# Fitting a helical minibinder to a phage tail protein

How can a helix cover exposed hydrocarbon while satisfying the polar groups scattered through it? This site on a phage tail protein from Entomomonas moraniae poses that problem, with leucines, prolines and aromatic rings lying among a histidine, amides and charged side chains.

The target sequence, possibly one domain of the protein: MVAIEGILPYPIKYEGKLFKPPPDTPWIEIKHIPTTTEPLQTVEKLGGILQIDINHPLDTSAPKLLEDADKVKARLRPHVRFEYNGQSFTVRKVDYSQILIKDNYNVIHLSIYYKATINF

The starting 93-residue minibinder: SAEVEMMRKIFRVIRRNGATDLVKELAKMYRERGMNDVADAVEAAYKKDSESIFRRLRNAFKKSGMSPREGVKELLNKLESWLFEQMLKNPNQ

Folding the sequences together gives this model.
Amino acid sequence: MVAIEGILPYPIKYEGKLFKPPPDTPWIEIKHIPTTTEPLQTVEKLGGILQIDINHPLDTSAPKLLEDADKVKARLRPHVRFEYNGQSFTVRKVDYSQILIKDNYNVIHLSIYYKATINF
Amino acid sequence: SAEVEMMRKIFRVIRRNGATDLVKELAKMYRERGMNDVADAVEAAYKKDSESIFRRLRNAFKKSGMSPREGVKELLNKLESWLFEQMLKNPNQ
Repeated sequence: MVAIEGILPYPIKYEGKLFKPPPDTPWIEIKHIPTTTEPLQTVEKLGGILQIDINHPLDTSAPKLLEDADKVKARLRPHVRFEYNGQSFTVRKVDYSQILIKDNYNVIHLSIYYKATINF
Repeated sequence: SAEVEMMRKIFRVIRRNGATDLVKELAKMYRERGMNDVADAVEAAYKKDSESIFRRLRNAFKKSGMSPREGVKELLNKLESWLFEQMLKNPNQ
């Protein structure tokens, strides 16, 4: 399975990392929103939302942004499973927004709902 | 206590994955918040799996004004995020 960094050729802002958005080229932001509320009982039933924001400069056409969103959606579609050292993440559903204007960029938000199993 | 046991479980996963960058990130984050005792305990917890160190971590959270349950939740969320990031970079490990 190809990692998400290989899906689009744009720089990625990971949550909590220093990053300066490029003014004239596309860039991606990734945020992780855990939805687990029972931390003391969650041995193998963790889950969350992976937020992926695809940002294009305002002068970029809508079809190009939608094409990029489709590439990400094709790789992170429902039931796709990712593994790392005995931990697994399974996509449960993908929602995405209409194109919005935010901070001088055209933006589409993808919300990837997943479940996780961590081997403690 | 349940919080101490979960903290130990979280750090077993951190050690098993060799996640030294996560430990450094956690310690930096807590120091930036003025929670130096938590940061020191996090670093100690990576080095040694002992109940006394995890009780120290729990007590450091309490002293800082964050409940041990909130501390566990934050540590677990950071571990989950770190694992997800590794998986995004290196699938099928």

The binder meets the target mainly through helix 1, helix 5 and its tail. No experiments stand behind the structures or binding outcomes here; all are computed predictions. Each round makes one or more swaps in the template, the best binder so far, which changes only when a variant improves on it.

## The flanks of the interface

Problem 1. Binder Val13 rests against target Ile118 and Phe120, Asn17 hydrogen-bonds to target Asn85, and Gln93 touches target Tyr84. If V13Y/N17T/Q93Y were made, would you predict a stronger or weaker binder?

Solution. Weaker, by prediction. No reliable bound arrangement emerges, so contacts cannot explain the loss. Tyrosine may be too bulky for valine's place, but no swap is isolated.

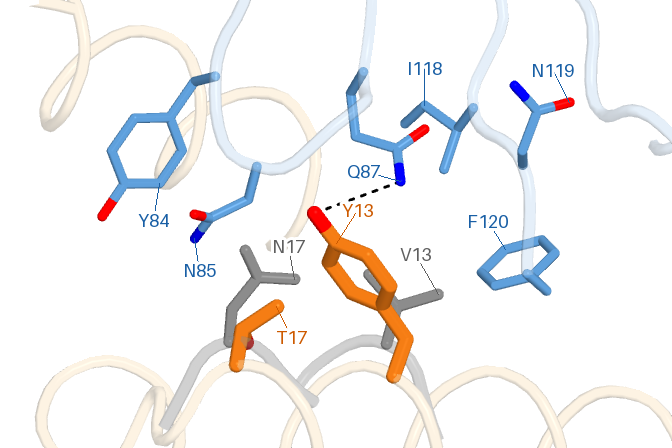
V13Y and N17T near target Asn85, Ile118 and Phe120, with old side chains gray, new ones orange and target residues blue. Each close-up shows one of several predicted models, with close polar atoms joined by dashes; the text counts only contacts that most of the models share.

Problem 2. Binder Asn17 bonds to target Asn85, Val72 grazes target Pro39 and Leu40, and Glu85 touches target Tyr14 and pairs with target Lys17. Would N17Q/V72M/E85N likely compromise the binder's hold?

Solution. Unlikely; the predicted hold stays about the same. Gln17 adds a bond to target Asn85's backbone, Met72 settles against target Pro39 and Leu40, and binder Asn85 bonds to target His32. Losing the salt bridge and binder Ser81's bond to that histidine may offset these gains.

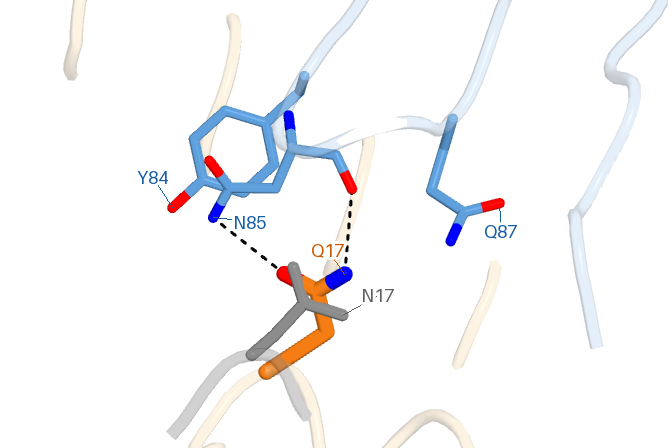
N17Q beside target Tyr84, Asn85 and Gln87.

Problem 3. Binder Ala2, opening helix 1, just brushes target Leu40. Good or bad for predicted binding: A2E?

Solution. Neither. Glu2 lies against the leucine, but a contact at the helix tip probably buries too little to matter.

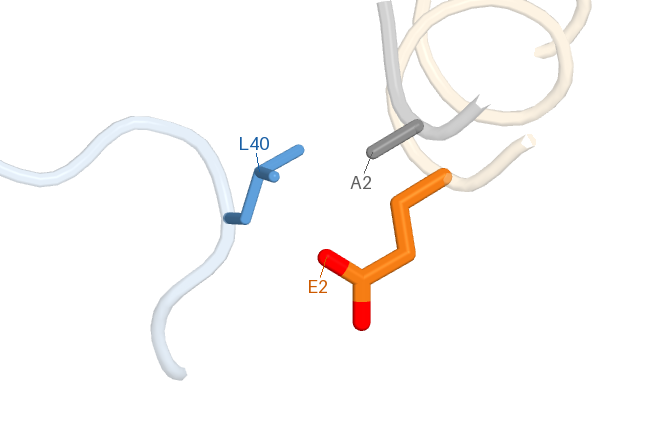
A2E beside target Leu40.

## The central strands

Problem 4. Binder Met6 covers target Leu40 and Phe120. Glu80 touches target His32 and Leu46 and bonds to target Tyr114, while Asn92 meets target Met1. Would you expect a stronger or weaker binder from M6A/E80Q/N92S?

Solution. Neither; predicted binding is comparable. Ala6 and Ser92 hardly reach the target, while Gln80 bonds to target Tyr114 and the Gly47 backbone. A polar gain may balance lost packing.

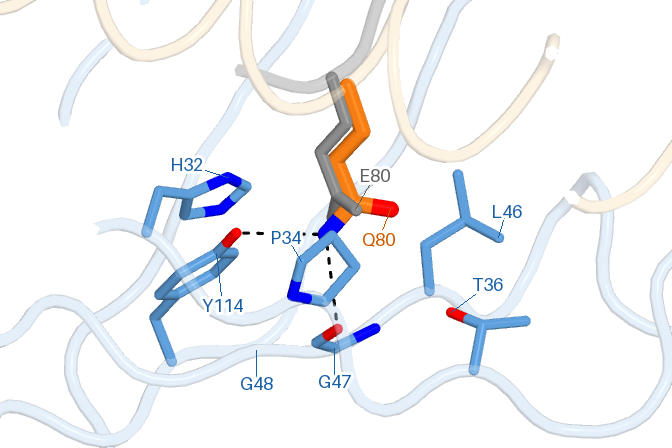
E80Q among target His32, Gly47 and Tyr114.

Problem 5. Binder Phe84, on helix 5, sits against target His32, Leu50, Phe89 and Tyr114. Would F84L likely compromise the hold?

Solution. Unlikely; the hold is predicted to tighten, and F84L enters the template. Leu84 keeps those partners except target Leu50, and binder Met87 gains contact with target Ser88. A smaller hydrophobic side chain may let the helix seat more comfortably among the rings.

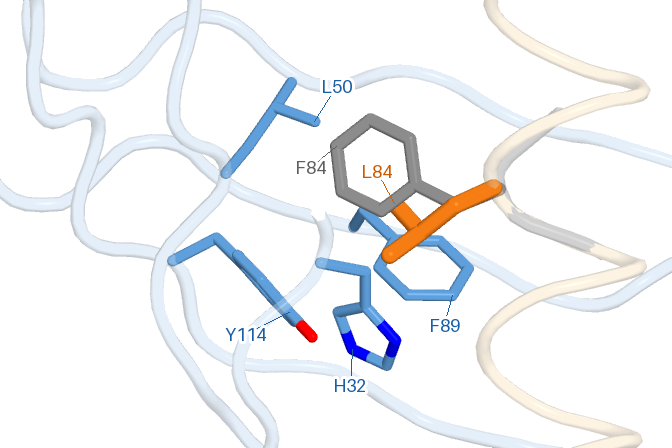
F84L among target His32, Leu50, Phe89 and Tyr114.

## The tail and the tip of helix 5

Problem 6. Binder Pro91 lies against target Met1 and Ala3. Good or bad for predicted binding: P91L?

Solution. Neither good nor bad. Leu91 touches target Ala3 and Phe82 and makes a backbone hydrogen bond with target Arg75, but binder Lys89 leaves target Glu5. The tail seems to trade contacts of similar worth.

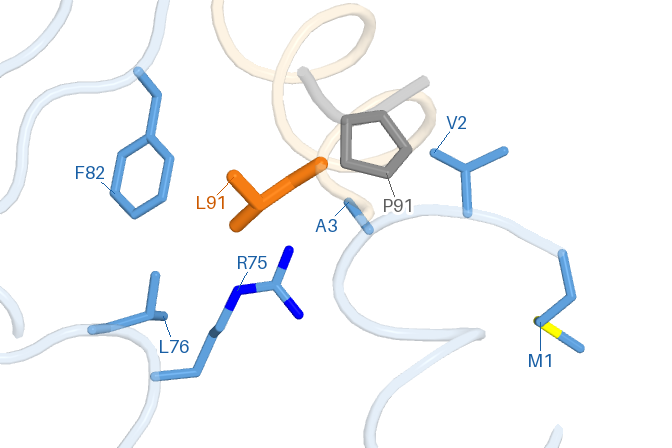
P91L near target Ala3, Arg75 and Phe82.

Problem 7. Binder Asn17 bonds to target Asn85, and Gln86 touches target Tyr84. Leu88 nestles among target Ile4, Ile30 and Leu50, pairing backbones with the first. Would N17S/Q86I/L88A give a stronger or weaker binder?

Solution. Neither, as computed. Ser17 loses its bond, and Ile86 keeps the tyrosine contact. Ala88 still touches target Ile4 and pairs backbones with target Glu5, which may explain why shortening it is tolerated.

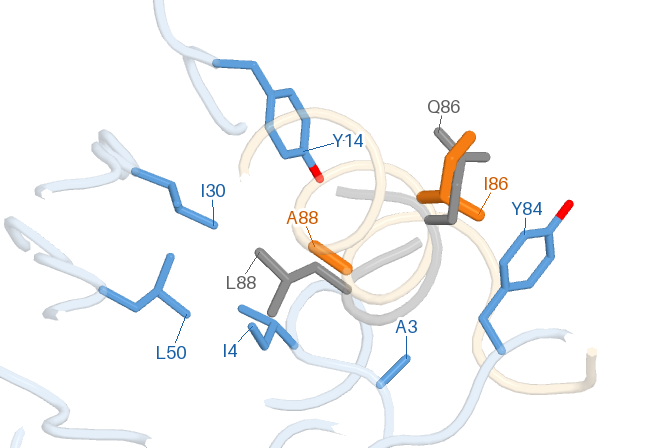
L88A and Q86I near target Ile4, Leu50 and Tyr84.

Problem 8. Binder Gln86 leans on target Tyr84. Would Q86L likely loosen the hold?

Solution. Unlikely; the modelled hold is little changed. Leu86 keeps that contact, although binder Trp82 and Leu83 lose theirs with the same ring. As with isoleucine, extra hydrophobicity here apparently buys nothing.

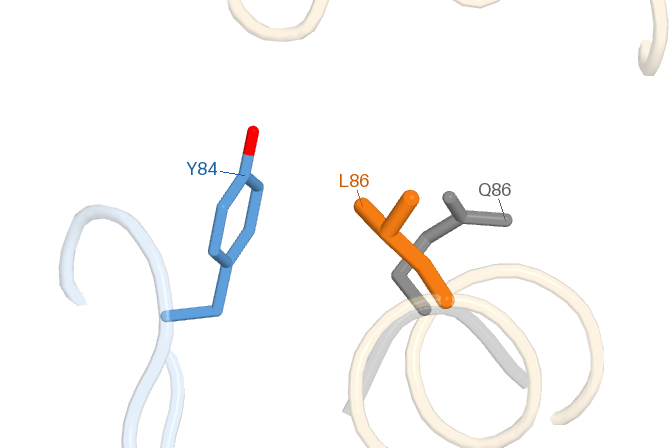
Q86L beside target Tyr84.

## Along the helices

Problem 9. Binder Arg69 bonds to target Thr37's backbone, forms a salt bridge with target Glu38 and touches target Pro39. Asn77 meets target Pro34, and Glu80 bonds to target His32 and Tyr114. Good or bad for binding: R69T/N77D/E80Q?

Solution. Good, by prediction, and all three join the template. Thr69 only skims the target, and Asp77 stays on target Pro34. Gln80 bonds to target Tyr114 and the Gly47 backbone. A neutral amide can donate hydrogen bonds and costs less to bury than a carboxylate, which may help. However, E80Q brings no net gain in round 4, so it cannot take sole credit.

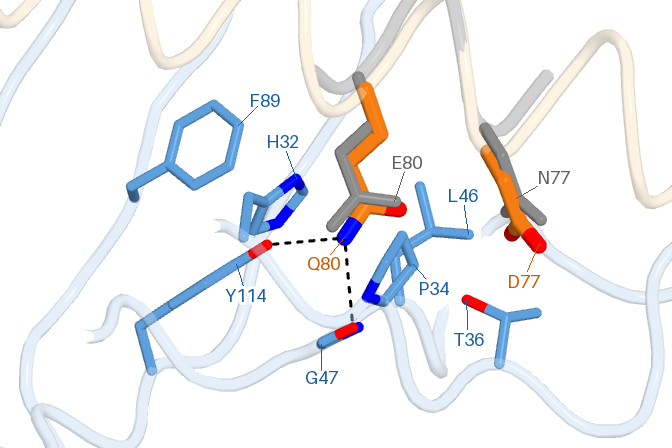
E80Q and N77D near target His32, Pro34, Gly47 and Tyr114.

Problem 10. Binder Ala2 grazes target Leu40, while Asp21 and Tyr46, on helices 2 and 3, have no lasting target contact. Would you predict a stronger or weaker binder with A2P/D21E/Y46F?

Solution. Neither; the prediction is much as before. Binder Arg16 gains a bond to target Gln87, but the swapped residues at most brush the target, probably explaining the small effect.

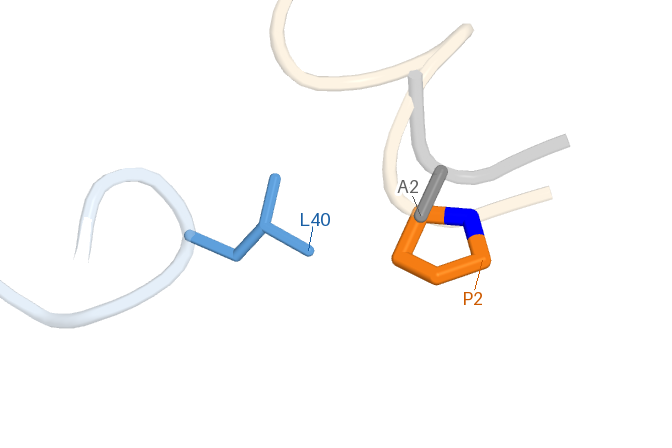
A2P beside target Leu40.

Problem 11. Binder Lys9 touches target Phe120, and Trp82 touches target Tyr84. Met87 fits among target Phe82, Glu83, Tyr84, Gln87, Ser88 and Phe89. Would K9E/W82P/M87F likely compromise the hold?

Solution. Yes; the predicted loss is large, and no dependable bound structure remains. Proline lacks the backbone hydrogen a helix needs, and rigid phenylalanine may not fit methionine's space. Either could be responsible, as could the charge reversal.

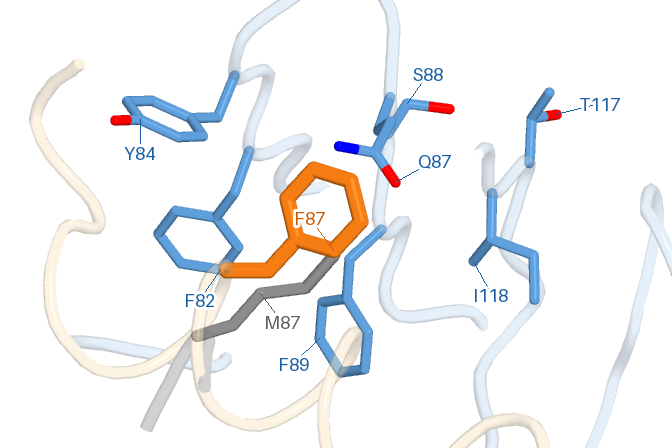
M87F near target Phe82, Tyr84 and Phe89.

Problem 12. Binder Thr69 skims target Pro39 and Leu40, and Leu76 contacts target Pro39, Thr42, Leu46 and Phe120. Lys89 lies on target Tyr14, near the like charge of target Lys17. Good or bad for binding: T69Y/L76T/K89W?

Solution. Bad, as modelled. Tyr69 covers target Pro39 and Leu40, and Trp89 covers target Tyr14 and Lys17, but Thr76 scarcely reaches its neighbours. Losing leucine's hydrophobic packing plausibly outweighs the added rings, though the swaps are not separated.

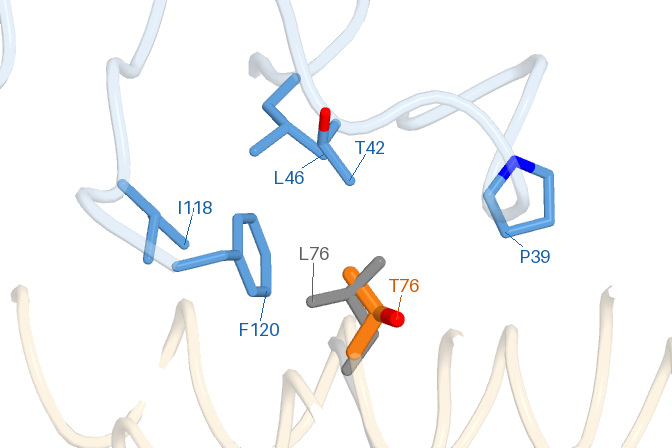
L76T among target Pro39, Thr42, Leu46 and Phe120.

## The rim and its loops

Problem 13. Binder Gly18 has no regular target partner, Glu85 touches target Tyr14, and Asn90 brushes target Ala3. If G18N/E85K/N90S were made, would the binder be stronger or weaker?

Solution. Stronger, by prediction, and the template takes all three. Neither Asn18 nor Lys85 holds a target contact, and Ser90 only grazes target Ala3 and Ile4, so their own contacts do not explain the gain. It may be indirect: binder Leu88 recovers a backbone bond with target Ile4, lost in round 9, and Gln93 bonds to target Glu83's backbone.

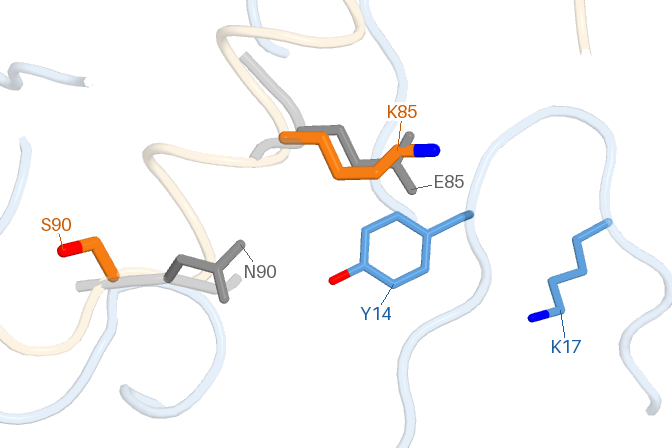
E85K and N90S with target Tyr14 and Lys17.

Problem 14. Binder Val72 now rests on target Pro39 and Leu40. Would V72H likely compromise the hold?

Solution. Yes, the predicted hold weakens. His72 finds no stable contact, and binder Glu3, Met6 and Lys73 also lose contacts with this loop. A polar ring probably suits the hydrocarbon patch less than valine or round 2's flexible methionine.

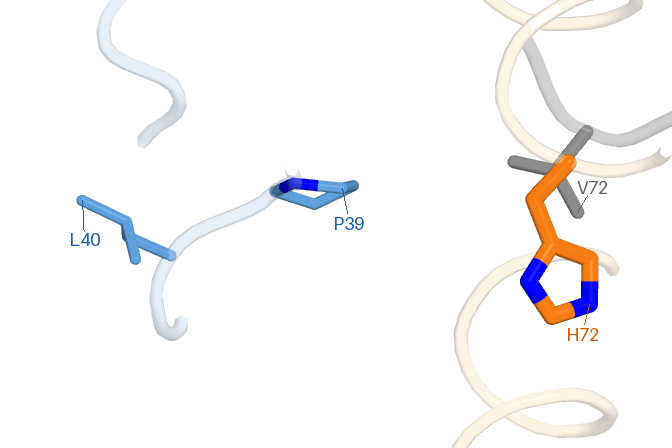
V72H beside target Pro39 and Leu40.

Problem 15. The binder's terminal Gln93 touches target Phe82 and Glu83, bonding to the latter's backbone. Good or bad for predicted binding: Q93S?

Solution. Neither. Ser93 loses the bond and most of the contact, suggesting that this chain end contributes little.

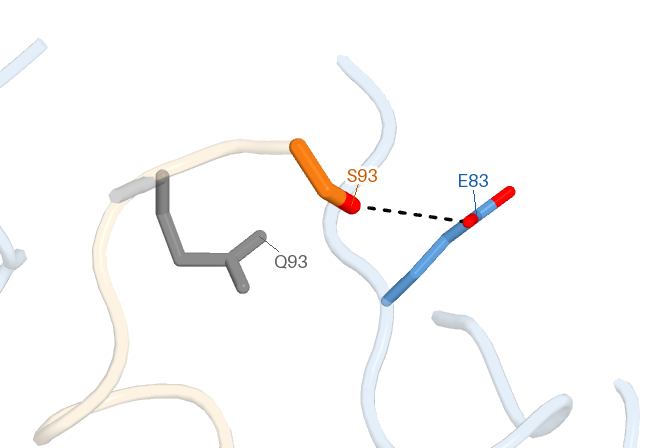
Q93S near target Glu83, with the old binder laid onto the new pose.

## The aromatic patches

Problem 16. Binder Gln80 bonds to target Gly47 and Tyr114, Trp82 touches target Tyr84, and Met87 lies amid target Phe82, Tyr84 and Phe89. Would you expect a stronger or weaker binder from Q80T/W82F/M87W?

Solution. Far weaker, as computed. Thr80 makes neither bond, binder Phe82 disengages, and Trp87 touches only target Leu76 and Phe82. Threonine seems too short and tryptophan too bulky, though their shares of the loss are unknown.

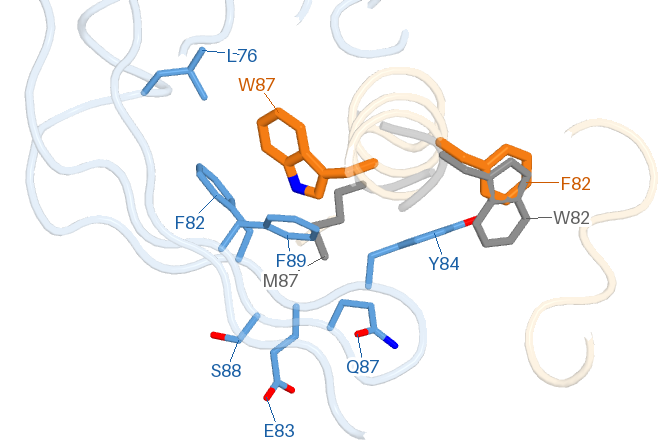
M87W and W82F near target Leu76, Phe82, Tyr84 and Phe89.

Problem 17. Binder Met6 spans target Leu40, Thr42 and Phe120, Lys9 also meets that phenylalanine, and Lys89 touches target Glu5. Would M6G/K9R/K89R likely loosen the hold?

Solution. Yes, a looser hold is predicted. Both arginines keep the lysines' partners, while Gly6 loses contact. Since alanine is tolerated there in round 4, albeit with different companion swaps, glycine's tendency to destabilize helices may add to the lost packing.

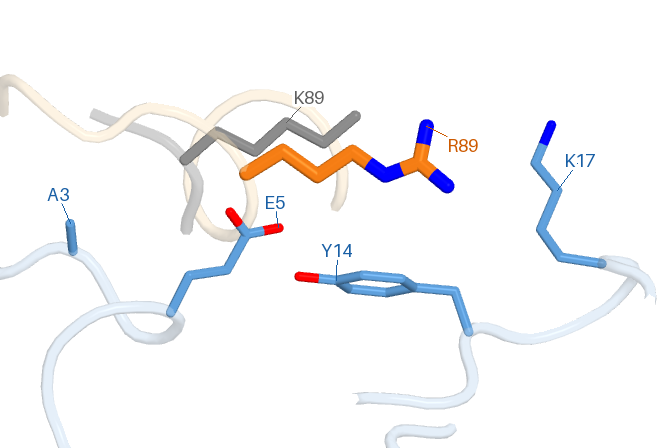
K89R near target Glu5, Tyr14 and Lys17.

Problem 18. Binder Val72 rests on target Pro39 and Leu40, Leu84 on target His32, Leu50, Phe89 and Tyr114, and Gln93 on target Phe82 and Glu83. Good or bad for binding: V72Y/L84R/Q93S?

Solution. Very bad, by prediction, with no trustworthy complex to inspect. Q93S alone is neutral, so suspicion falls on burying arginine's charge at position 84, crowding position 72 with a ring, or both.

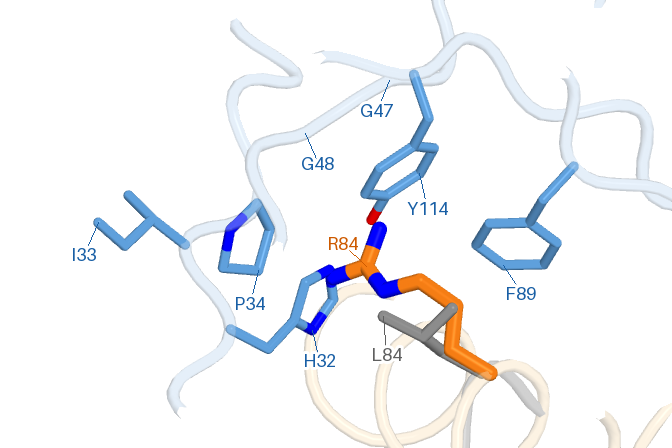
L84R near target His32, Phe89 and Tyr114, with the variant laid onto the earlier design's pose.

Problem 19. Binder Glu3 touches target Leu40, Leu76 bridges target Pro39 and Phe120, and Gln93 bonds to target Glu83. Would E3K/L76A/Q93E make a stronger or weaker binder?

Solution. A much weaker one is predicted. Lys3 loses contact, Ala76 only grazes target Leu40, and Glu93 only grazes target Met1. Binder Met6 also leaves target Phe120. As in round 12, shrinking binder Leu76 is a plausible cause, though it is never tested alone.

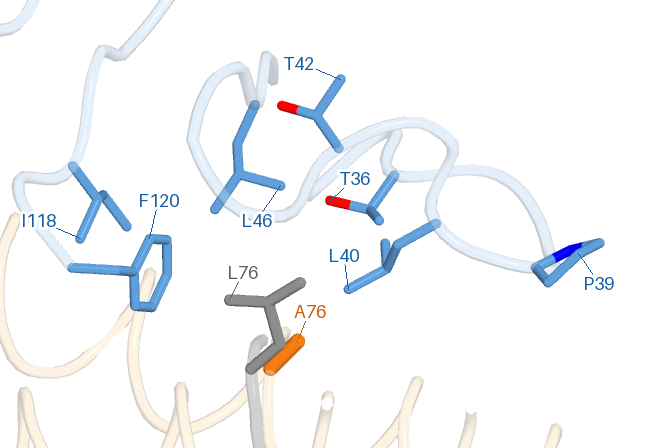
L76A among target Pro39, Leu40, Leu46 and Phe120.

## The whole interface

The best design is the template from round 13, carrying G18N/R69T/N77D/E80Q/F84L/E85K/N90S. It is predicted to bind far better than the starting design.

Its sequence: SAEVEMMRKIFRVIRRNNATDLVKELAKMYRERGMNDVADAVEAAYKKDSESIFRRLRNAFKKSGMSPTEGVKELLDKLQSWLLKQMLKSPNQ

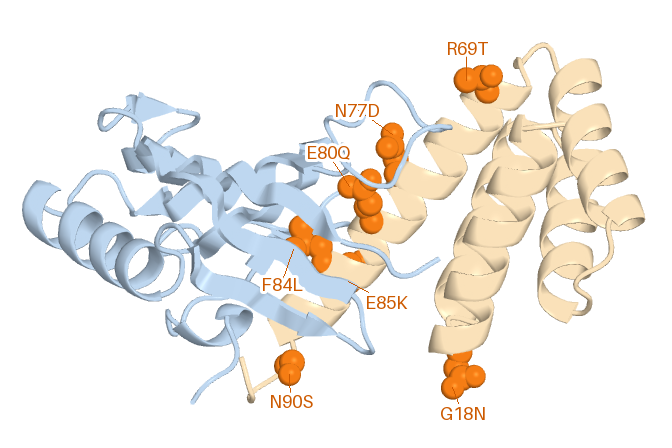
The final complex, with the target pale blue, the binder pale orange and side chains that differ from the start as orange spheres.

The predictions favor a helix 5 lined with medium-sized hydrophobic side chains. Single swaps support leucine over phenylalanine at binder position 84, among the target's rings, and valine over histidine at 72, against target Pro39 and Leu40. Combined swaps suggest keeping binder Leu76 and Met87, with Gln80 bonding to target Gly47 and Tyr114. On either side, binder Met6 and Val13 cover target Phe120, and position 88 pairs backbones with target Ile4 and Glu5.

Binder positions 2, 86, 91 and 93 appear forgiving. The predictions disfavor designs with rings at 72 or 87, small residues at 76, threonine at 80, a charge at 84, or glycine at 6 or proline at 82 within the contacting helices, although most of those warnings come from swaps made together.